Student: The target is a PIN domain protein from Euryarchaeota.

Target sequence: MDKVFVDSGIFVTHCMIADNKLVRLLERYELFTTPNVIEESFYKSLFLRAETVYGKSSRYILKEKYLKEQRSFKPVYTYFADFLKQLTHLNALEIISTNKDIILTSIELSWRYKLLPNDALIAATCKHYGIKRIATLDSDFKRVEFLKVIEP

Starting binder: KKKKKINKKVLAFLQFQFSQDVVHAKEIIEDKDLSKKEKAFLLKEIYKILDGIEEFLEEYDTDDEELKKLKEEIDEVLKELKKMIKKLKK

Backbone model:
Amino acid sequence: MDKVFVDSGIFVTHCMIADNKLVRLLERYELFTTPNVIEESFYKSLFLRAETVYGKSSRYILKEKYLKEQRSFKPVYTYFADFLKQLTHLNALEIISTNKDIILTSIELSWRYKLLPNDALIAATCKHYGIKRIATLDSDFKRVEFLKVIEP
Amino acid sequence: KKKKKINKKVLAFLQFQFSQDVVHAKEIIEDKDLSKKEKAFLLKEIYKILDGIEEFLEEYDTDDEELKKLKEEIDEVLKELKKMIKKLKK
Repeated sequence: MDKVFVDSGIFVTHCMIADNKLVRLLERYELFTTPNVIEESFYKSLFLRAETVYGKSSRYILKEKYLKEQRSFKPVYTYFADFLKQLTHLNALEIISTNKDIILTSIELSWRYKLLPNDALIAATCKHYGIKRIATLDSDFKRVEFLKVIEP
Repeated sequence: KKKKKINKKVLAFLQFQFSQDVVHAKEIIEDKDLSKKEKAFLLKEIYKILDGIEEFLEEYDTDDEELKKLKEEIDEVLKELKKMIKKLKK
């Protein structure tokens, strides 16, 4: 099976709006991601949950409400934990770590392709491990010549 | 138009997701600290997820007995959720 790197937008839409994109990727590809994408996905899901529940969201609103009204966020915790458990159980998602060489490369790719640090780290990880495809909702990866953007 | 056979990993993934959604629905129903409005809201979110799974499964051939069973179980839970959501809105 062809390899694909899964970006945070795919995980967020799976968890928040019952989108089928992740499931379609699972059918066709060997799935890869990194701990920083998982962390970003969880944070974005909490951020969007705050907007749904309270009508607006910010770093400060999220921090306050997560501390004082954490139960409002339980659906995000539940859904996010469940999909990771299932993907791990099926050996359907490989979470690959970063290293010094990837970090240094990411700084160069950030400058070369005008990518902000998180996106540059993703591109550098893909380059390091020979992953040529990325599933993302972010058009910025279209500037990266060694990556093919997959939209499921 | 001929429907495709379901991938085993996809089926297993959706079977697990369904079972967890049922557990979460039961936890919501039994939670004494939630108001009727809060329960109705949360159960509607689960309903939408299960309805989405049911729509996705329409793309596949029903020759697989496990797929057929999953579709039947989802349909039953959707009907039960609809009834409960109606009761909670009264």

Tutor: Every structure and outcome here comes from computation, not from an assay.

Student: The first trial is F13H. The binder's F13, in helix 1, rests against target H14, V23, L26, Q86, L87 and L90. Does the substitution leave binding unchanged?

Tutor: No, predicted binding goes down, so F13 stays. Histidine keeps only target L26 and L87, and the binder shifts. Its smaller, more polar ring probably fills this largely hydrophobic patch poorly.

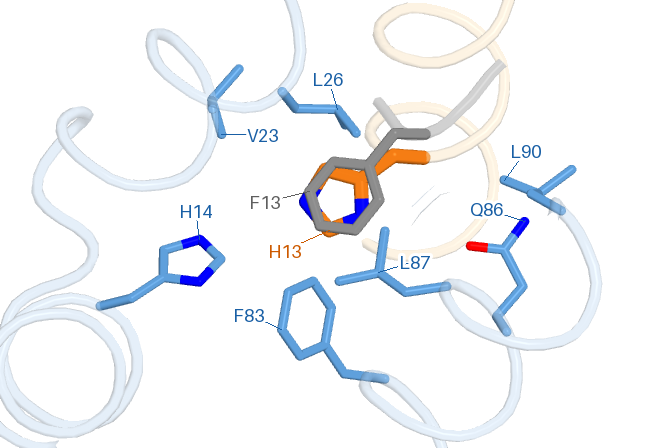
F13H beside target H14, V23, L26 and L87, with the old side chain gray, the new one orange and target residues blue. Each close-up shows one of several predicted models, with close polar atoms joined by dashes; only those that persist from model to model count as bonds in the text.

Student: Where does F13Y, at the same patch, stand relative to the starting binder?

Tutor: Ahead in the predictions, and it becomes the working design. Tyrosine keeps most contacts, trades target L90 for F83, and hydrogen-bonds to target H14. It likely helps by adding a polar partner while preserving the aromatic ring.

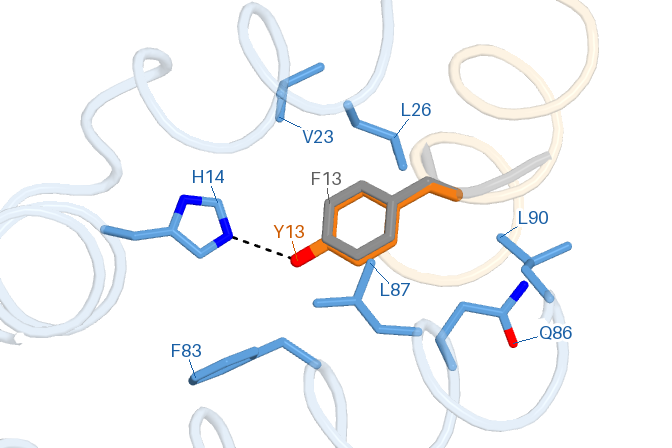
F13Y among target H14, V23, L26, F83, Q86 and L87.

Student: Is the binder improved by K9I with K48R? Its K9, in helix 1, grazes target L26, L90 and N91, while its K48, in helix 2, has no lasting partner.

Tutor: It appears not; predicted binding hardly changes, and neither is kept. Isoleucine settles against target L26 and the arginine stays free, apparently too small a gain to matter.

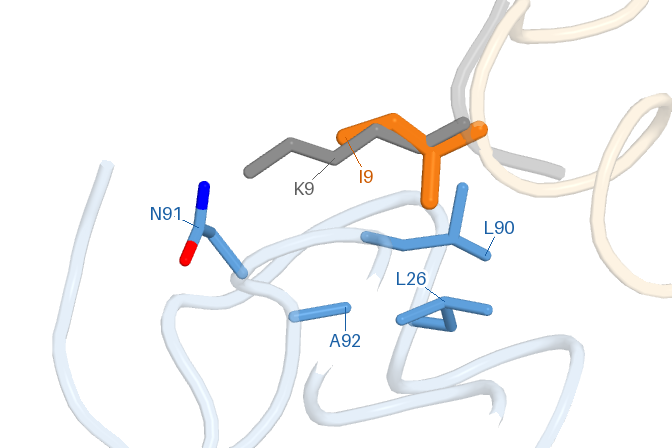
K9I near target L26, L90 and N91.

Student: Does A12H with F56L leave binding unchanged? Binder A12, in helix 1, touches target L90 and has a backbone hydrogen bond to Q86. Binder F56, in helix 2, covers target N20, V23 and R24.

Tutor: No, modelled binding falls, and both are dropped. Histidine preserves alanine's contacts, but leucine misses target R24, and binder L14 loses target V23. Losing the large ring may be responsible, though the pair cannot be separated.

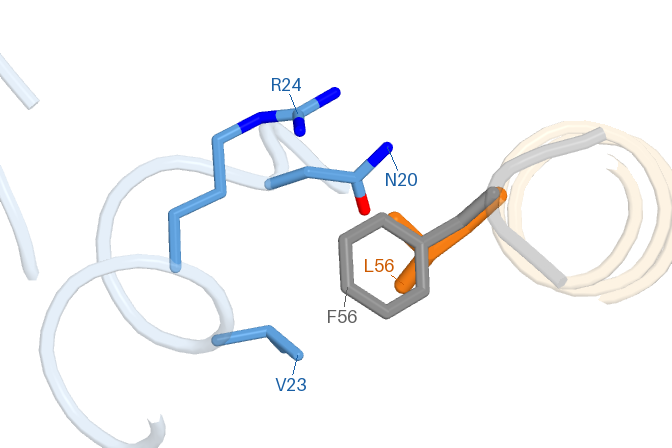
F56L beside target N20, V23 and R24.

Student: Binder H24, in helix 1, leans on target T78 and hydrogen-bonds to D82. Where does H24N stand?

Tutor: Behind the working design in predicted binding, so H24 stays. Asparagine only brushes target T78 and loses the hydrogen bond. It may be too short to serve both partners as the ring does.

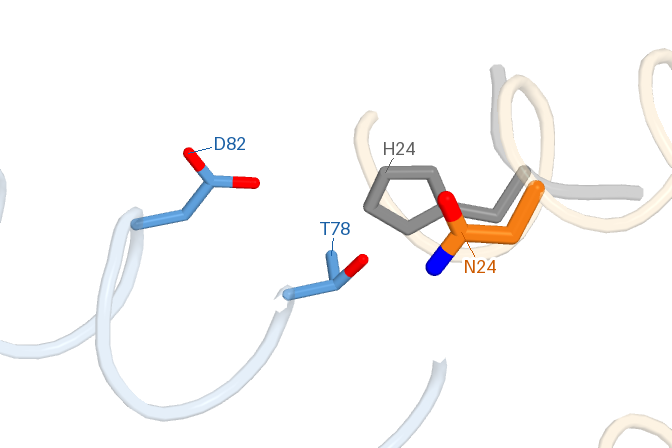
H24N beside target T78 and D82.

Student: Is the binder improved by E27D with E45D? Its own E27, in helix 1, skims target K74, and its E45, in helix 2, forms a salt bridge with target R49.

Tutor: It appears not; predicted binding worsens sharply, and both are discarded. Binder D27 has no stable partner, while D45 keeps the bridge. Both side chains shorten without changing charge, and the contacts do not explain so large a drop.

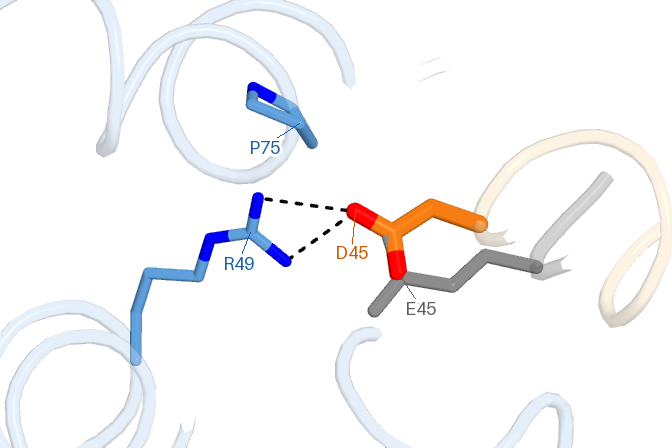
E45D near target R49 and P75.

Student: Binder I29, in helix 1, makes no consistent contact with the target. Does I29V leave binding unchanged?

Tutor: Yes, about unchanged in the prediction, and I29 stays. Valine is also out of contact, which probably makes the missing methyl group unimportant.

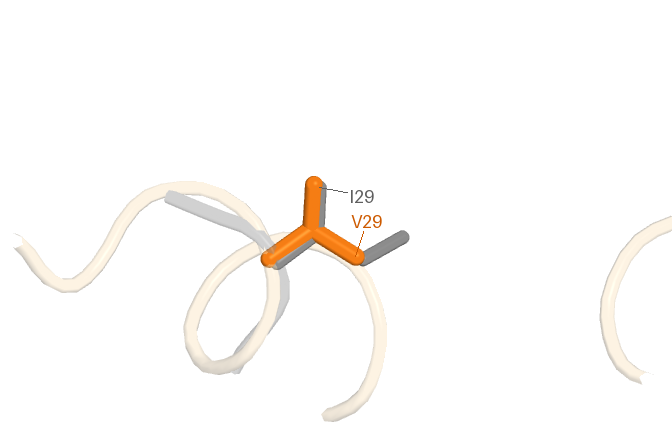
I29V, with no target residue close enough to draw.

Student: Binder Q17, in helix 1, lightly touches target H14 and Y79. Where does Q17I stand?

Tutor: Level with the working design, as computed, so it is not adopted. Isoleucine finds no lasting contact, suggesting that glutamine's faint ones contribute little.

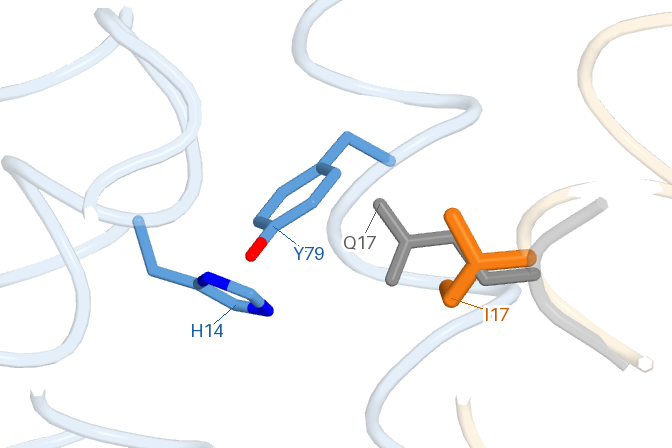
Q17I near target H14 and Y79.

Student: Is the binder improved by L14F? Its L14, in helix 1, sits against target V23.

Tutor: It appears so; predicted binding rises, and L14F joins F13Y in the working design. Phenylalanine keeps target V23 and reaches N20. Among other shifts, binder Y13 trades target F83 for L90, and binder I49 regains target Y79. The broader ring plausibly covers this surface more fully.

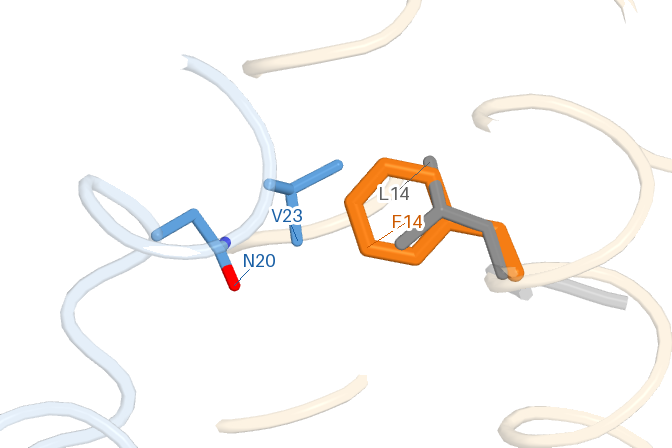
L14F beside target N20 and V23.

Student: Does F16G with Q17I leave binding unchanged? In helix 1, binder F16 lies against target Q86, and binder Q17 now grazes target H14 and Q86.

Tutor: No, computed binding goes down, and neither is kept. Isoleucine reaches target Y79, D82 and F83, but glycine scarcely meets Q86, and binder Y13 and F14 lose some contacts. Since Q17I alone is neutral in the earlier design, suspicion falls on glycine, which removes a ring and tends to destabilize helices.

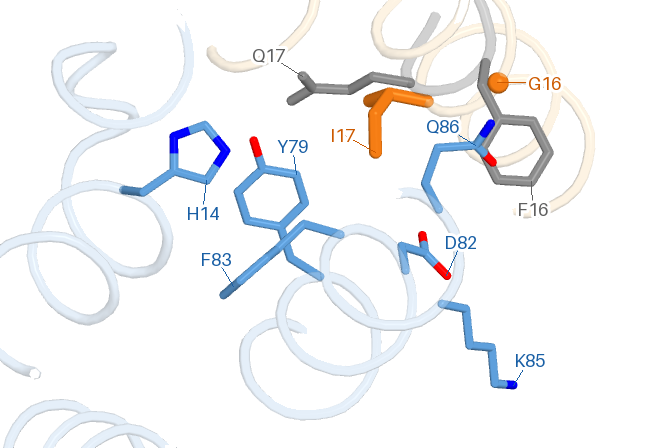
F16G and Q17I near target Y79, D82, F83 and Q86.

Student: Where does F56V stand? It replaces the binder ring lying across target N20, V23 and R24.

Tutor: Far behind the working design in the predictions, so F56 stays. The binder cannot be placed reliably, leaving no new contacts to interpret. Together with the pair containing F56L, this suggests that the site needs a large side chain.

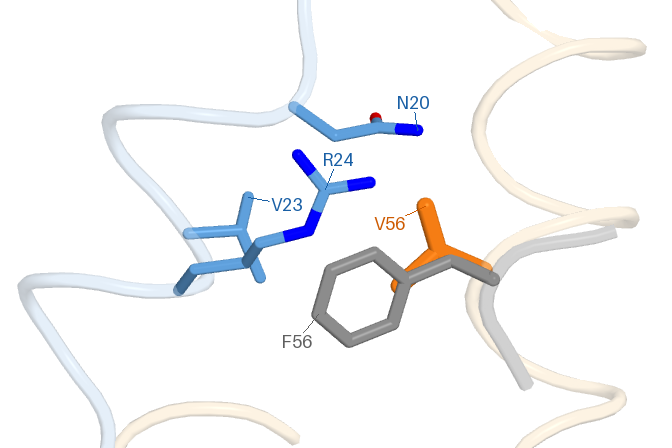
F56V with target N20, V23 and R24.

Student: Is the binder improved by K4H with V10I? Its loop residue K4 forms a salt bridge with target E27, close to the like-charged target R24. Its V10, in helix 1, touches target V23 and E27.

Tutor: It appears not; modelled binding is much worse, and both are dropped. Isoleucine keeps valine's partners, but histidine loses contact, and binder K9 leaves target L26. The missing salt bridge is a plausible cause, although isoleucine's extra bulk could also matter.

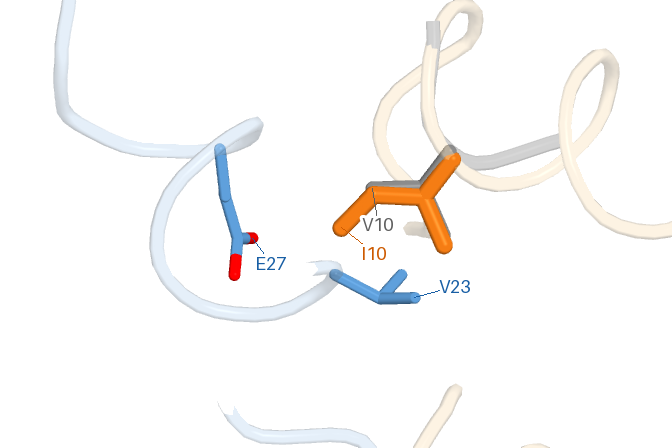
V10I beside target V23 and E27.

Student: Does E45I leave binding unchanged? It replaces the binder glutamate paired with target R49.

Tutor: No, predicted binding declines, so E45 stays. Isoleucine only skims target R49 and P75, and binder I49 loses target Y79. Removing the charge pair probably costs more than a new hydrogen bond from binder Q20 to target D82 returns.

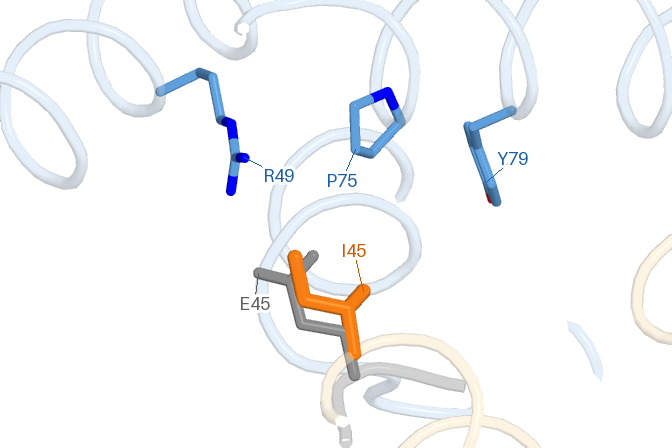
E45I near target R49, P75 and Y79.

Student: Binder F41, in helix 2, just brushes target R49 and T52. Where does F41W stand?

Tutor: Behind the working design, by prediction, and it is set aside. Tryptophan presses against target R49, T52 and V53, so the contacts do not explain the loss. Touching more of the target need not mean fitting it better.

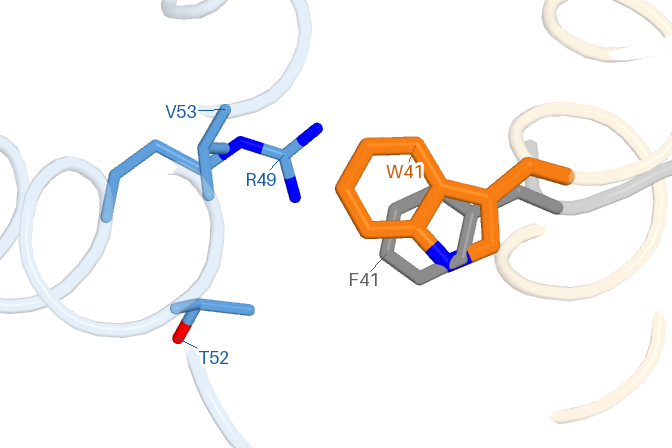
F41W beside target R49, T52 and V53.

Student: Is the binder improved by A12R with G52S? Its A12 now only grazes target L90, and its G52, in helix 2, grazes target N20.

Tutor: It appears so; computed binding improves, and both enter the working design. Arginine lies against target L90, with a backbone hydrogen bond to Q86. Serine hydrogen-bonds to target N20 and the backbone of A18, perhaps anchoring that loop. Either substitution, or both, could supply the gain.

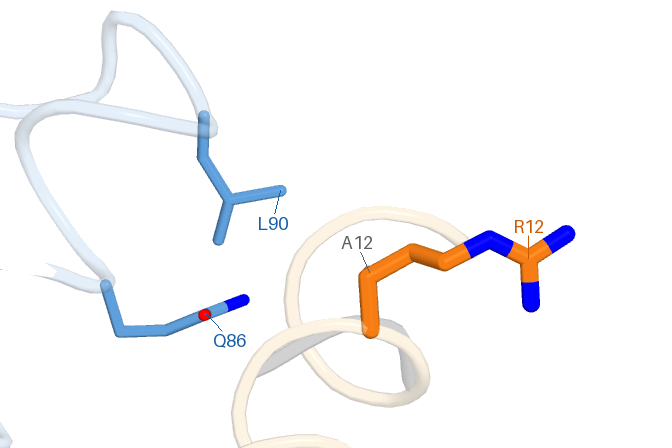
A12R beside target Q86 and L90.

Student: Binder D21, in helix 1, makes glancing contact with target Y79. Does D21L leave binding unchanged?

Tutor: Yes, predicted binding is about the same, so D21 stays. Leucine rests more fully on target Y79, but that contact apparently brings little net benefit.

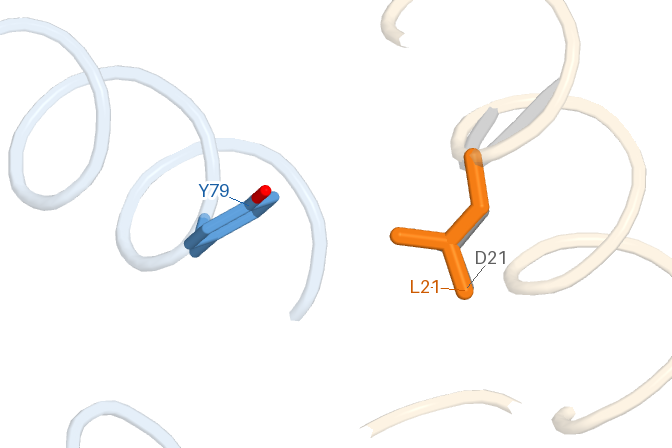
D21L beside target Y79.

Student: Binder K48 now brushes target A18. Where does K48R alone stand?

Tutor: Level with the working design in the predictions, and it is not kept. Arginine brushes the same residue, so exchanging positive side chains at this fringe seems to matter little.

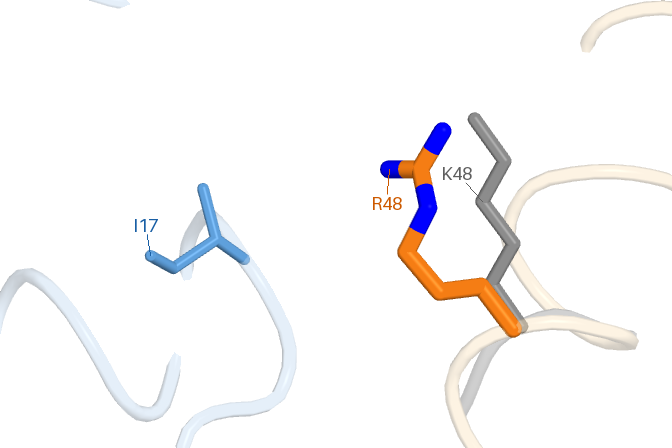
K48R near target I17.

Student: Which design is best overall?

Tutor: The one carrying A12R, F13Y, L14F and G52S. It is predicted to bind far better than the start, with a confidently modelled interface.

Final sequence: KKKKKINKKVLRYFQFQFSQDVVHAKEIIEDKDLSKKEKAFLLKEIYKILDSIEEFLEEYDTDDEELKKLKEEIDEVLKELKKMIKKLKK

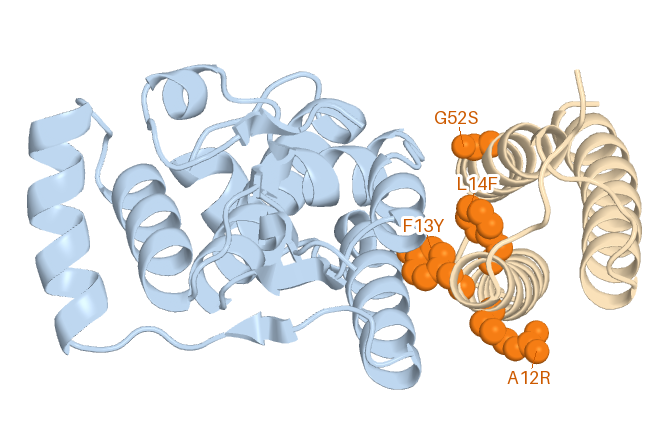
The final complex, with the target pale blue, the binder pale orange and side chains that differ from the start as orange spheres.

Student: What does this target want from a binder?

Tutor: The predictions favor aromatic rings around target V23: tyrosine at binder position 13, covering the hydrophobic patch and hydrogen-bonding to target H14, and phenylalanines at binder positions 14 and 56. They also favor keeping binder F16 against target Q86.

Around that core, they favor matched polar partners: binder H24 with target D82, binder E45 with target R49, and probably binder K4 with target E27. Binder R12 and S52 are favored as a pair, reaching target L90 and the loop at target A18 and N20, respectively.

They argue against shrinking the rings at binder positions 13 and 56, replacing H24 with asparagine or E45 with isoleucine, and putting tryptophan at 41. Paired trials also caution against glycine at 16, shortening the glutamates at 27 and 45, and combining K4H with V10I. The substitutions tried at binder positions 9, 21, 29 and 48, and Q17I alone, make little predicted difference.